# Designing a minibinder against a Rhizobiaceae nucleotide-binding protein

The target is a nucleotide-binding protein from Rhizobiaceae.

Target sequence: MDSIVKAAEPPRSAAPADGIRLEASRDKESGKGVFPRIRASSPVADRYEPIMLSPEATIYSFTVIHPNPKSGLKPFALVYADFAEDVRVFGRLALAEGERPRIGAPVRVTTAPDATDVNKDYLFVVAEENVQ

Starting binder: QNDDNYLKIGGNVRVKIEDIEKIEVFLNEKSVTIYLKDGERIEHHKKYFPKKLGNNEKISKEEIELLKEVLQ

The predicted pose of the binder on its target:
Amino acid sequence: MDSIVKAAEPPRSAAPADGIRLEASRDKESGKGVFPRIRASSPVADRYEPIMLSPEATIYSFTVIHPNPKSGLKPFALVYADFAEDVRVFGRLALAEGERPRIGAPVRVTTAPDATDVNKDYLFVVAEENVQ
Amino acid sequence: QNDDNYLKIGGNVRVKIEDIEKIEVFLNEKSVTIYLKDGERIEHHKKYFPKKLGNNEKISKEEIELLKEVLQ
């Protein structure tokens, strides 16, 4: 039942160093991007061109949900992130202890270790902003 | 009529307006905090906020209509 042997010949998506890239599409008529990628089986697939998104994006907006303090549940963050390909993607932002989101901050895409579909199981995390 | 049973926040968060207890606008920080009657609260931060919204704790129901555009 646990057929973890997914023989995927991955070499394409694994553009390396980064590891994780979201997949989107661009509407051929309007030039606008859409996430997630339109599936090849879609009746409208011919209208779109698949594109790979950059491994990093910047925070356009963020929302922090604070459950009722009495619930014992922890706050969590959601973001809209802008990719260089002019695609804006909504997702959860995983925060380290004490970390607060910041408009314009860089984020990168990651997934849970057992993710099978990056476009469904992705997370954003704050990217290290400084190397110089 | 009214159409505006919900306030959309950040694309995918939807809040029934009747569930809102209070809204605080912080123009200097470009944020809005929405307090719900059940004790939940929602902070939203965005790059641009219209200056005509006051920095005040007593935002009126009328001002909620102005926020619909901002919070998306």
């Amino acid at each position: 039942m646990d057929s973890i042997v997914k023989a995927a010949e991955p070499p394409r998506s694994a553009a390396p160093a980064d590891g994780i890239r979201l997949e989107a599409s661009r509407d051929k008529e309007s030039g606008k991007g859409v996430f997630p990628r339109i599936r090849a089986s879609s009746p409208v697939a011919d209208r779109y061109e698949p594109i790979m998104l950059s491994p990093e994006a910047t925070i356009y907006s963020f929302t922090v949900i604070h459950p009722n303090p009495k619930s014992g549940l922890k706050p969590f963050a959601l973001v809209y992130a802008d990719f260089a390909e002019d695609v804006r993607v909504f997702g959860r932002l995983a925060l380290a202890e004490g970390e607060r989101p910041r408009i314009g901050a860089p984020v990168r895409v990651t997934t849970a270790p057992d993710a099978t579909d990056v476009n469904k199981d992705y997370l954003f995390v704050v990217a290290e902003e400084n190397v110089q | 009529q009214n159409d505006d049973n919900y306030l959309k926040i950040g694309g995918n968060v939807r809040v029934k307006i009747e569930d809102i207890e209070k809204i605080e606008v912080f123009l200097n920080e470009k944020s809005v905090t929405i307090y719900l009657k059940d004790g939940e609260r929602i902070e939203h931060h965005k790059k641009y906020f219209p200056k005509k919204l006051g920095n005040n704790e007593k935002i009126s129901k009328e001002e909620i209509e102005l926020l619909k555009e901002v919070l998306q």

Every structure and binding outcome here comes from computation rather than experiment.

## The binder's fifth strand and its flanking loops

Is binding to the target enhanced by the binder swaps H44→F, H45→L and K47→R? No, it is predicted to diminish. F44 trades a hydrogen bond to target T63 for contact with target S61. L45 keeps the backbone pairing with target F62, and R47 adds a backbone bond to target Y60, but binder E43 stops packing against target V64. The lost hydrogen bond may matter, though no swap is isolated. The template, meaning the best design so far, remains the starting binder.

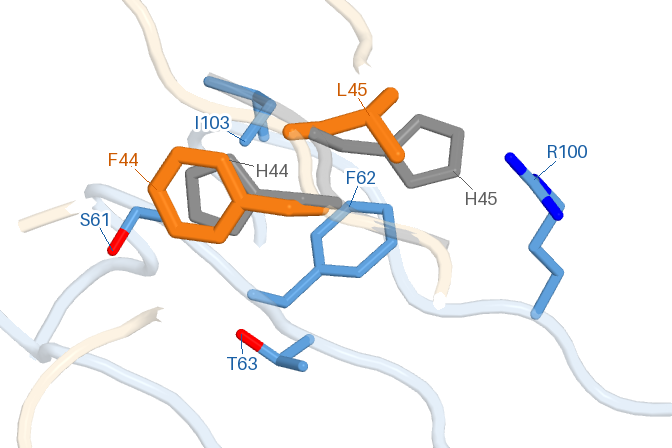
H45→L and H44→F near target S61, F62, T63 and I103, with old side chains gray, new ones orange and target residues blue. Only one of the repeated predictions is pictured each time, with dashes for its possible hydrogen bonds; the text counts only contacts that most of the models share.

Compared with the template, does the version with G39→D, E43→L and H44→Y bind better? No, predicted binding declines sharply, and the variant cannot be placed reliably on the target. In the template, G39 only grazes the target, whereas E43 makes polar contacts with target H66 and R100, and H44 with target T63. That makes positions 43 and 44 the likelier culprits.

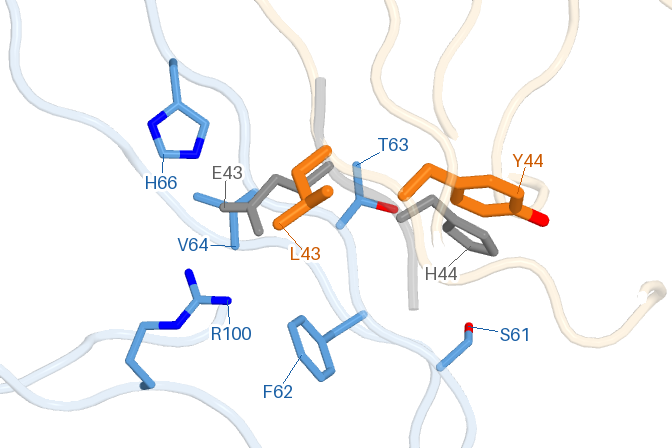
E43→L and H44→Y, overlaid on the template's pose, near target T63, V64, H66 and R100.

What is K47→L likely to do to binding? Likely nothing, so the template stands. Leucine rests against target I103 as lysine does, suggesting that this contact needs no positive charge. Elsewhere, binder I9 gains contact with target T63, while binder E40 loses its packing against target I65.

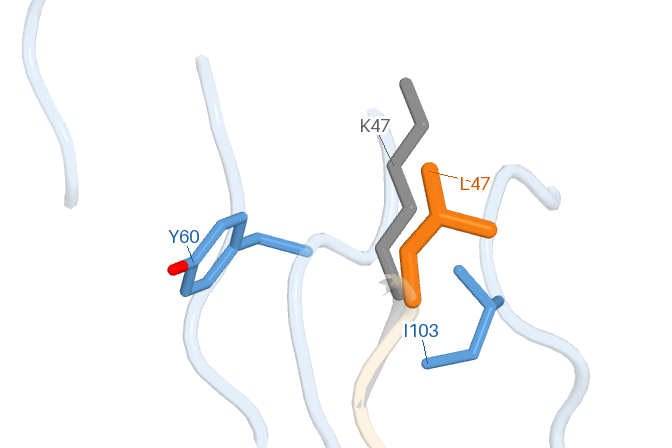
K47→L beside target Y60 and I103.

Does R41→Y enhance binding? No, the prediction is essentially unaltered, and R41 stays. Tyrosine preserves the backbone pairing and packing with target H66 and adds a hydrogen bond to it, to no evident benefit. This position may contribute mainly through its backbone.

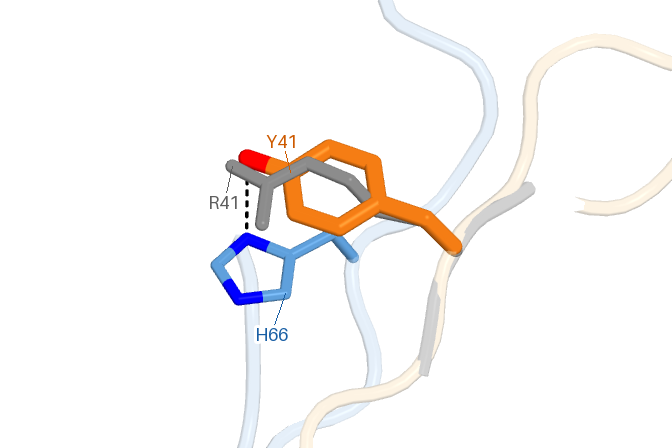
R41→Y beside target H66.

Do R41→K, I42→F and E43→N improve on the template? No, modelled binding falls steeply, with no dependable bound arrangement. The original residues lie against target H66, I65 and V64. Phenylalanine might crowd target I65, or asparagine might be too short to reach glutamate's partners, but this step cannot separate the possibilities.

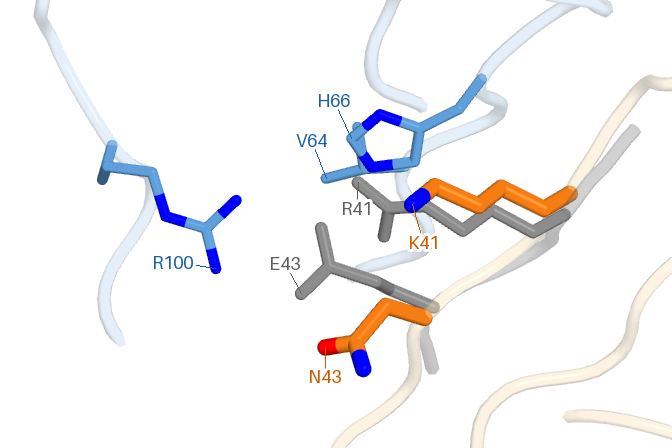
E43→N and R41→K, overlaid on the template's pose, near target V64, H66 and R100.

What is E43→L likely to do on its own? Likely diminish binding greatly: again, no trustworthy complex emerges. Glutamate pairs its backbone with target V64, hydrogen-bonds to target H66 and forms a salt bridge with target R100. Leucine's nonpolar side chain can supply neither of the latter interactions, which probably explains the loss. This swap alone could account for the earlier decline alongside G39→D and H44→Y.

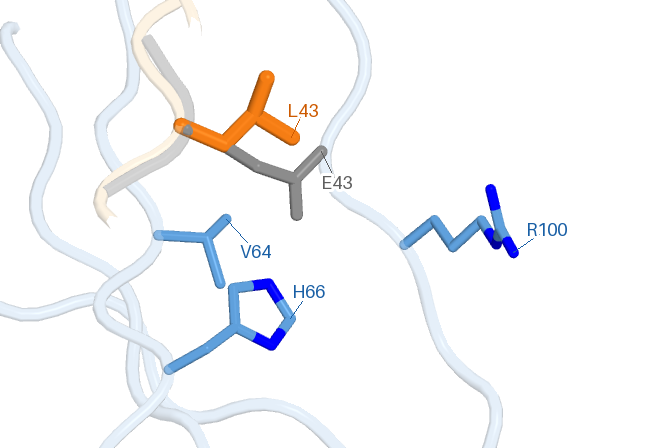
E43→L near target V64, H66 and R100.

## The binder's C-terminus

Is binding enhanced by Q72→K? No, it is predicted to be essentially unaltered, and the swap is dropped. Glutamine only brushes target Y80 and lysine finds no lasting partner, so there seems little to gain or lose.

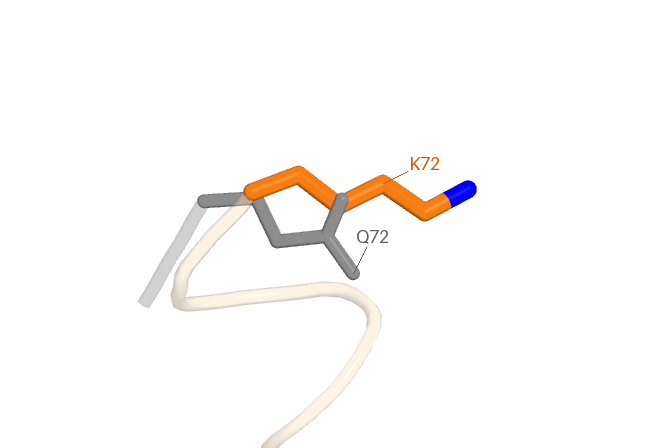
Q72→K, with no target residue near enough to draw.

## The ends of the fifth strand

Compared with the template, does E40→V improve binding? No, computed binding is on a par, and E40 stays. Glutamate leans on target I65, whereas valine only skims the target from I65 to N68. The original contact appears dispensable.

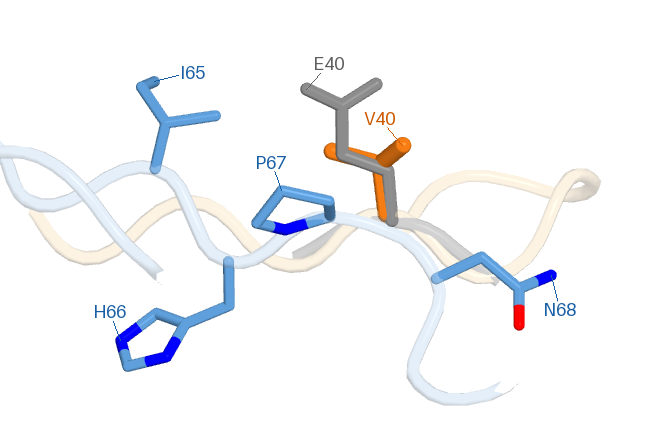
E40→V near target I65, H66, P67 and N68.

What is K46→G likely to do to binding? Likely enhance it, and this variant becomes the template. In the loop after the strand, lysine lies against target Y60 and S61, while glycine hardly meets the target. Binder K47 now settles against target Y60, and binder Q72 gains a backbone hydrogen bond with target S61, although binder V13 and E43 lose packing against target I65 and H66, respectively. Glycine's small size and flexibility may let other residues fit better.

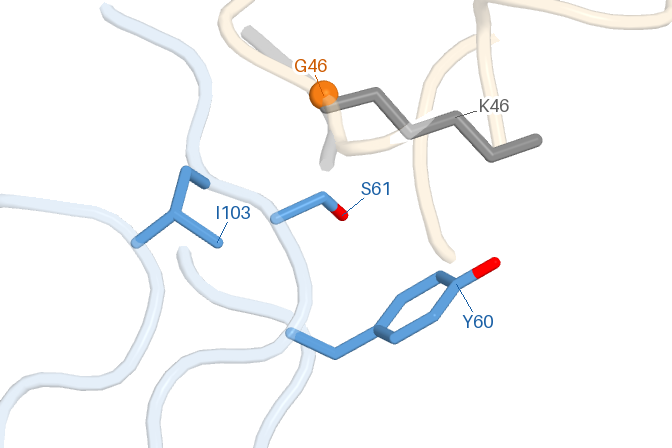
K46→G near target Y60, S61 and I103.

## The surface around target F90

Is binding enhanced by N12→W? Yes, it is predicted to be, and the swap joins the template. On the binder's second strand, asparagine contacts only target F90, while tryptophan spreads across target L78, F90, G91 and R92. Binder I9 also gains packing against target T63 and F90, and binder G10 a backbone hydrogen bond with target Y80. A broad ring suits this partly hydrophobic surface, but the benefit could also come from those neighbouring adjustments.

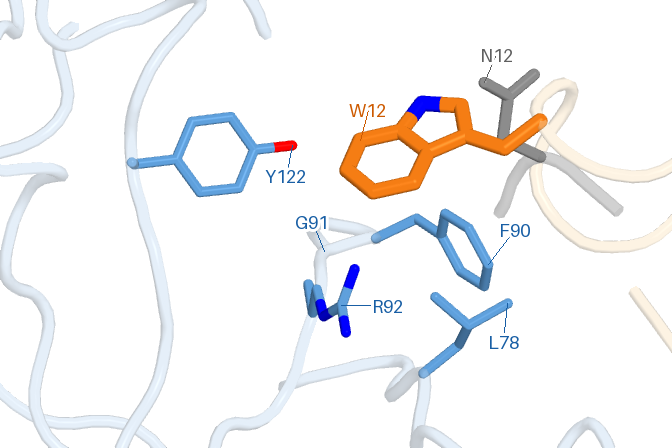
N12→W, with the old binder overlaid on the new pose, near target L78, F90, G91, R92 and Y122.

## Along the target from Y60 to P69

Does the version with G39→A, E43→Q and K47→Q bind better than the template? Yes, predicted binding improves, and all three swaps carry forward. A39, like glycine, makes only glancing contact. Q43 gives up the salt bridge to target R100 but keeps the bonds to target V64 and H66, and its packing moves from V64 to H66. Q47 stays against target Y60, adds a hydrogen bond to its backbone and reaches target I103.

No single swap can take the credit. Still, position 43 apparently needs no charge. Length and hydrogen bonding, shared by glutamate and glutamine, better fit the results with leucine and the shorter asparagine.

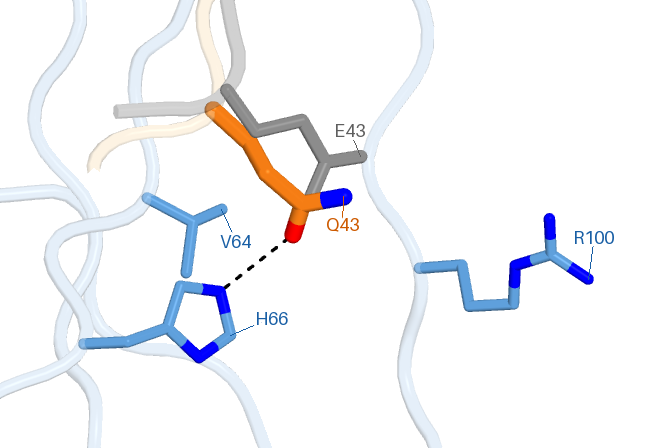
E43→Q near target V64, H66 and R100.

What are K37→E, A39→G and E40→I likely to do to binding? Likely nothing, so none is kept. Position 37, on the fourth strand, has no stable target partner with either charge, and position 39 remains peripheral. In this template E40 lies against target P67 and N68, while isoleucine retains only P67. This edge seems tolerant.

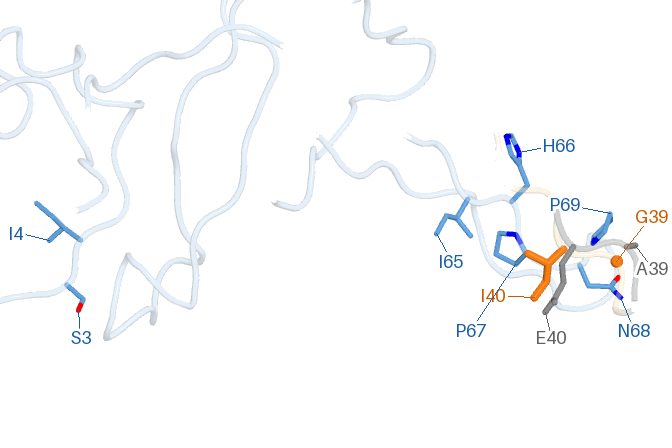
E40→I and A39→G near target I65, H66, P67, N68 and P69.

Do I9→L, E40→D and H45→F enhance binding? No, it is essentially unaltered in the prediction, and the template stands. L9, on the first strand, keeps isoleucine's contacts with target T63 and F90, and F45 keeps histidine's backbone pairing and packing with target F62. D40 hydrogen-bonds to the backbone of target N68 instead of packing against that residue. Similar shapes appear to do similar jobs.

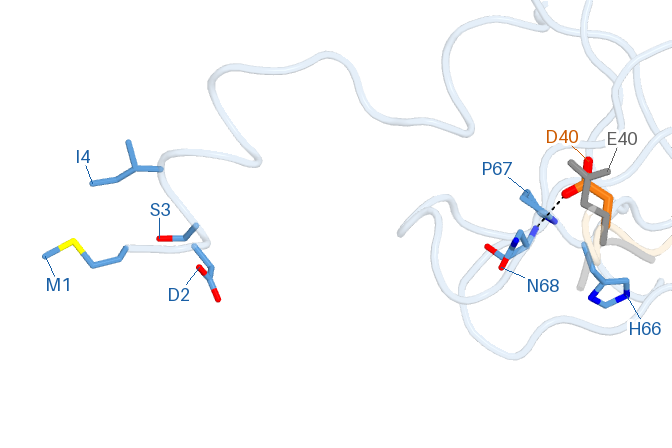
E40→D near target H66, P67 and N68, and the target's M1 to I4.

## The F90 surface and the target's N-terminus

Compared with the template, does W12→G improve binding? No, expected binding is on a par, and W12 stays. Tryptophan's contacts, now with target F90, G91, R92 and Y122, disappear, while glycine pairs its backbone with target A7. That bond may compensate, or the earlier gain may owe something to removing asparagine. The contacts do not settle this, but a large ring appears optional.

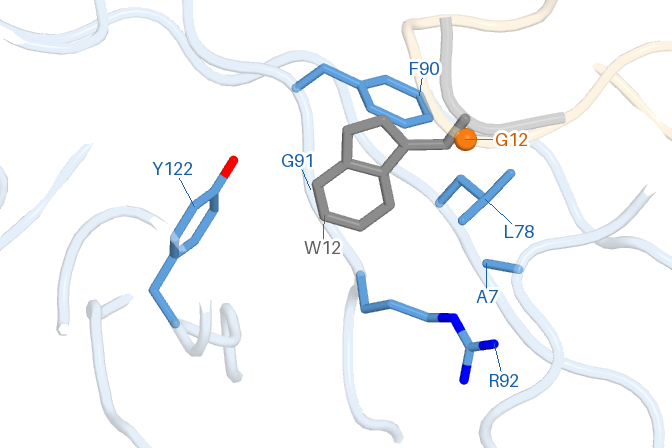
W12→G near target A7, F90, G91, R92 and Y122.

What is L36→E likely to do to binding? Likely diminish it greatly, so L36 stays. This fourth-strand leucine has no persistent target contact, whereas glutamate touches target M1, P67 and N68 and bonds to the backbones of target H66 and N68. However, the binder shifts: its G10 and D38 lose hydrogen bonds to target Y80 and N68, respectively, and its W12 leaves target R92. Leucine may support the binder's own core, where a charge would be disruptive.

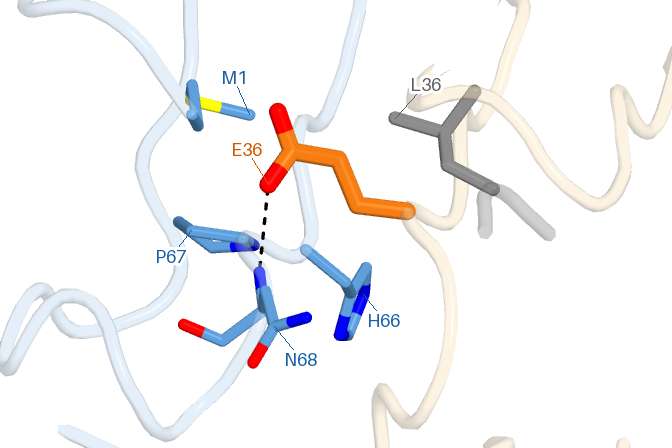
L36→E, with the old binder overlaid on the new pose, near target M1, H66, P67 and N68.

Is binding enhanced by D19→L? No, modelled binding is essentially unaltered, and the swap is set aside. This loop aspartate has no regular target partner, while leucine reaches target S3. A small polar residue probably offers leucine little hydrophobic surface to bury.

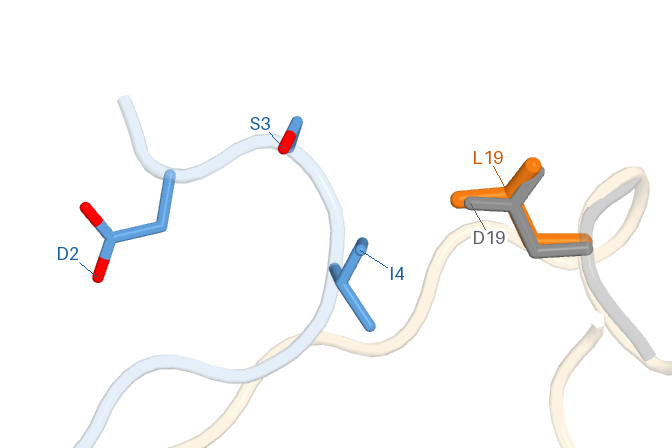
D19→L near target D2, S3 and I4.

## The whole interface

The best design carries N12→W, G39→A, E43→Q, K46→G and K47→Q. It is predicted to bind far better than the starting binder, with a confidently modelled interface.

Final binder: QNDDNYLKIGGWVRVKIEDIEKIEVFLNEKSVTIYLKDAERIQHHGQYFPKKLGNNEKISKEEIELLKEVLQ

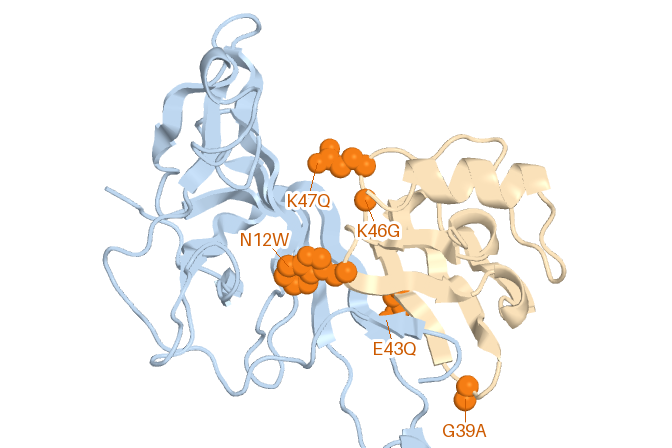
The final complex, with the target pale blue, the binder pale orange and side chains that differ from the start as orange spheres.

The predictions favor a binder strand whose positions 41, 43 and 45 pair through their backbones with target H66, V64 and F62. Position 43 does best with a long polar side chain that hydrogen-bonds to target H66, while 41 accepts arginine or tyrosine and 45 histidine or phenylalanine. Binder I42 and H44, facing target I65 and T63, are prudent to keep, though their replacements appear only in combined swaps.

Beyond the strand, the predictions favor glycine at 46 and, as part of a combined swap, glutamine at 47 against target Y60 and I103. A branched hydrophobic residue at 9 meets target T63 and F90. At 12, tryptophan outperforms asparagine, though glycine serves about as well as tryptophan.

The predictions argue against leucine at 43, possibly asparagine there too, and glutamate in place of L36. They show little reward for the swaps tried at 19, 37, 40 and 72, or for new contacts that come with dislodging the binder from its established fit.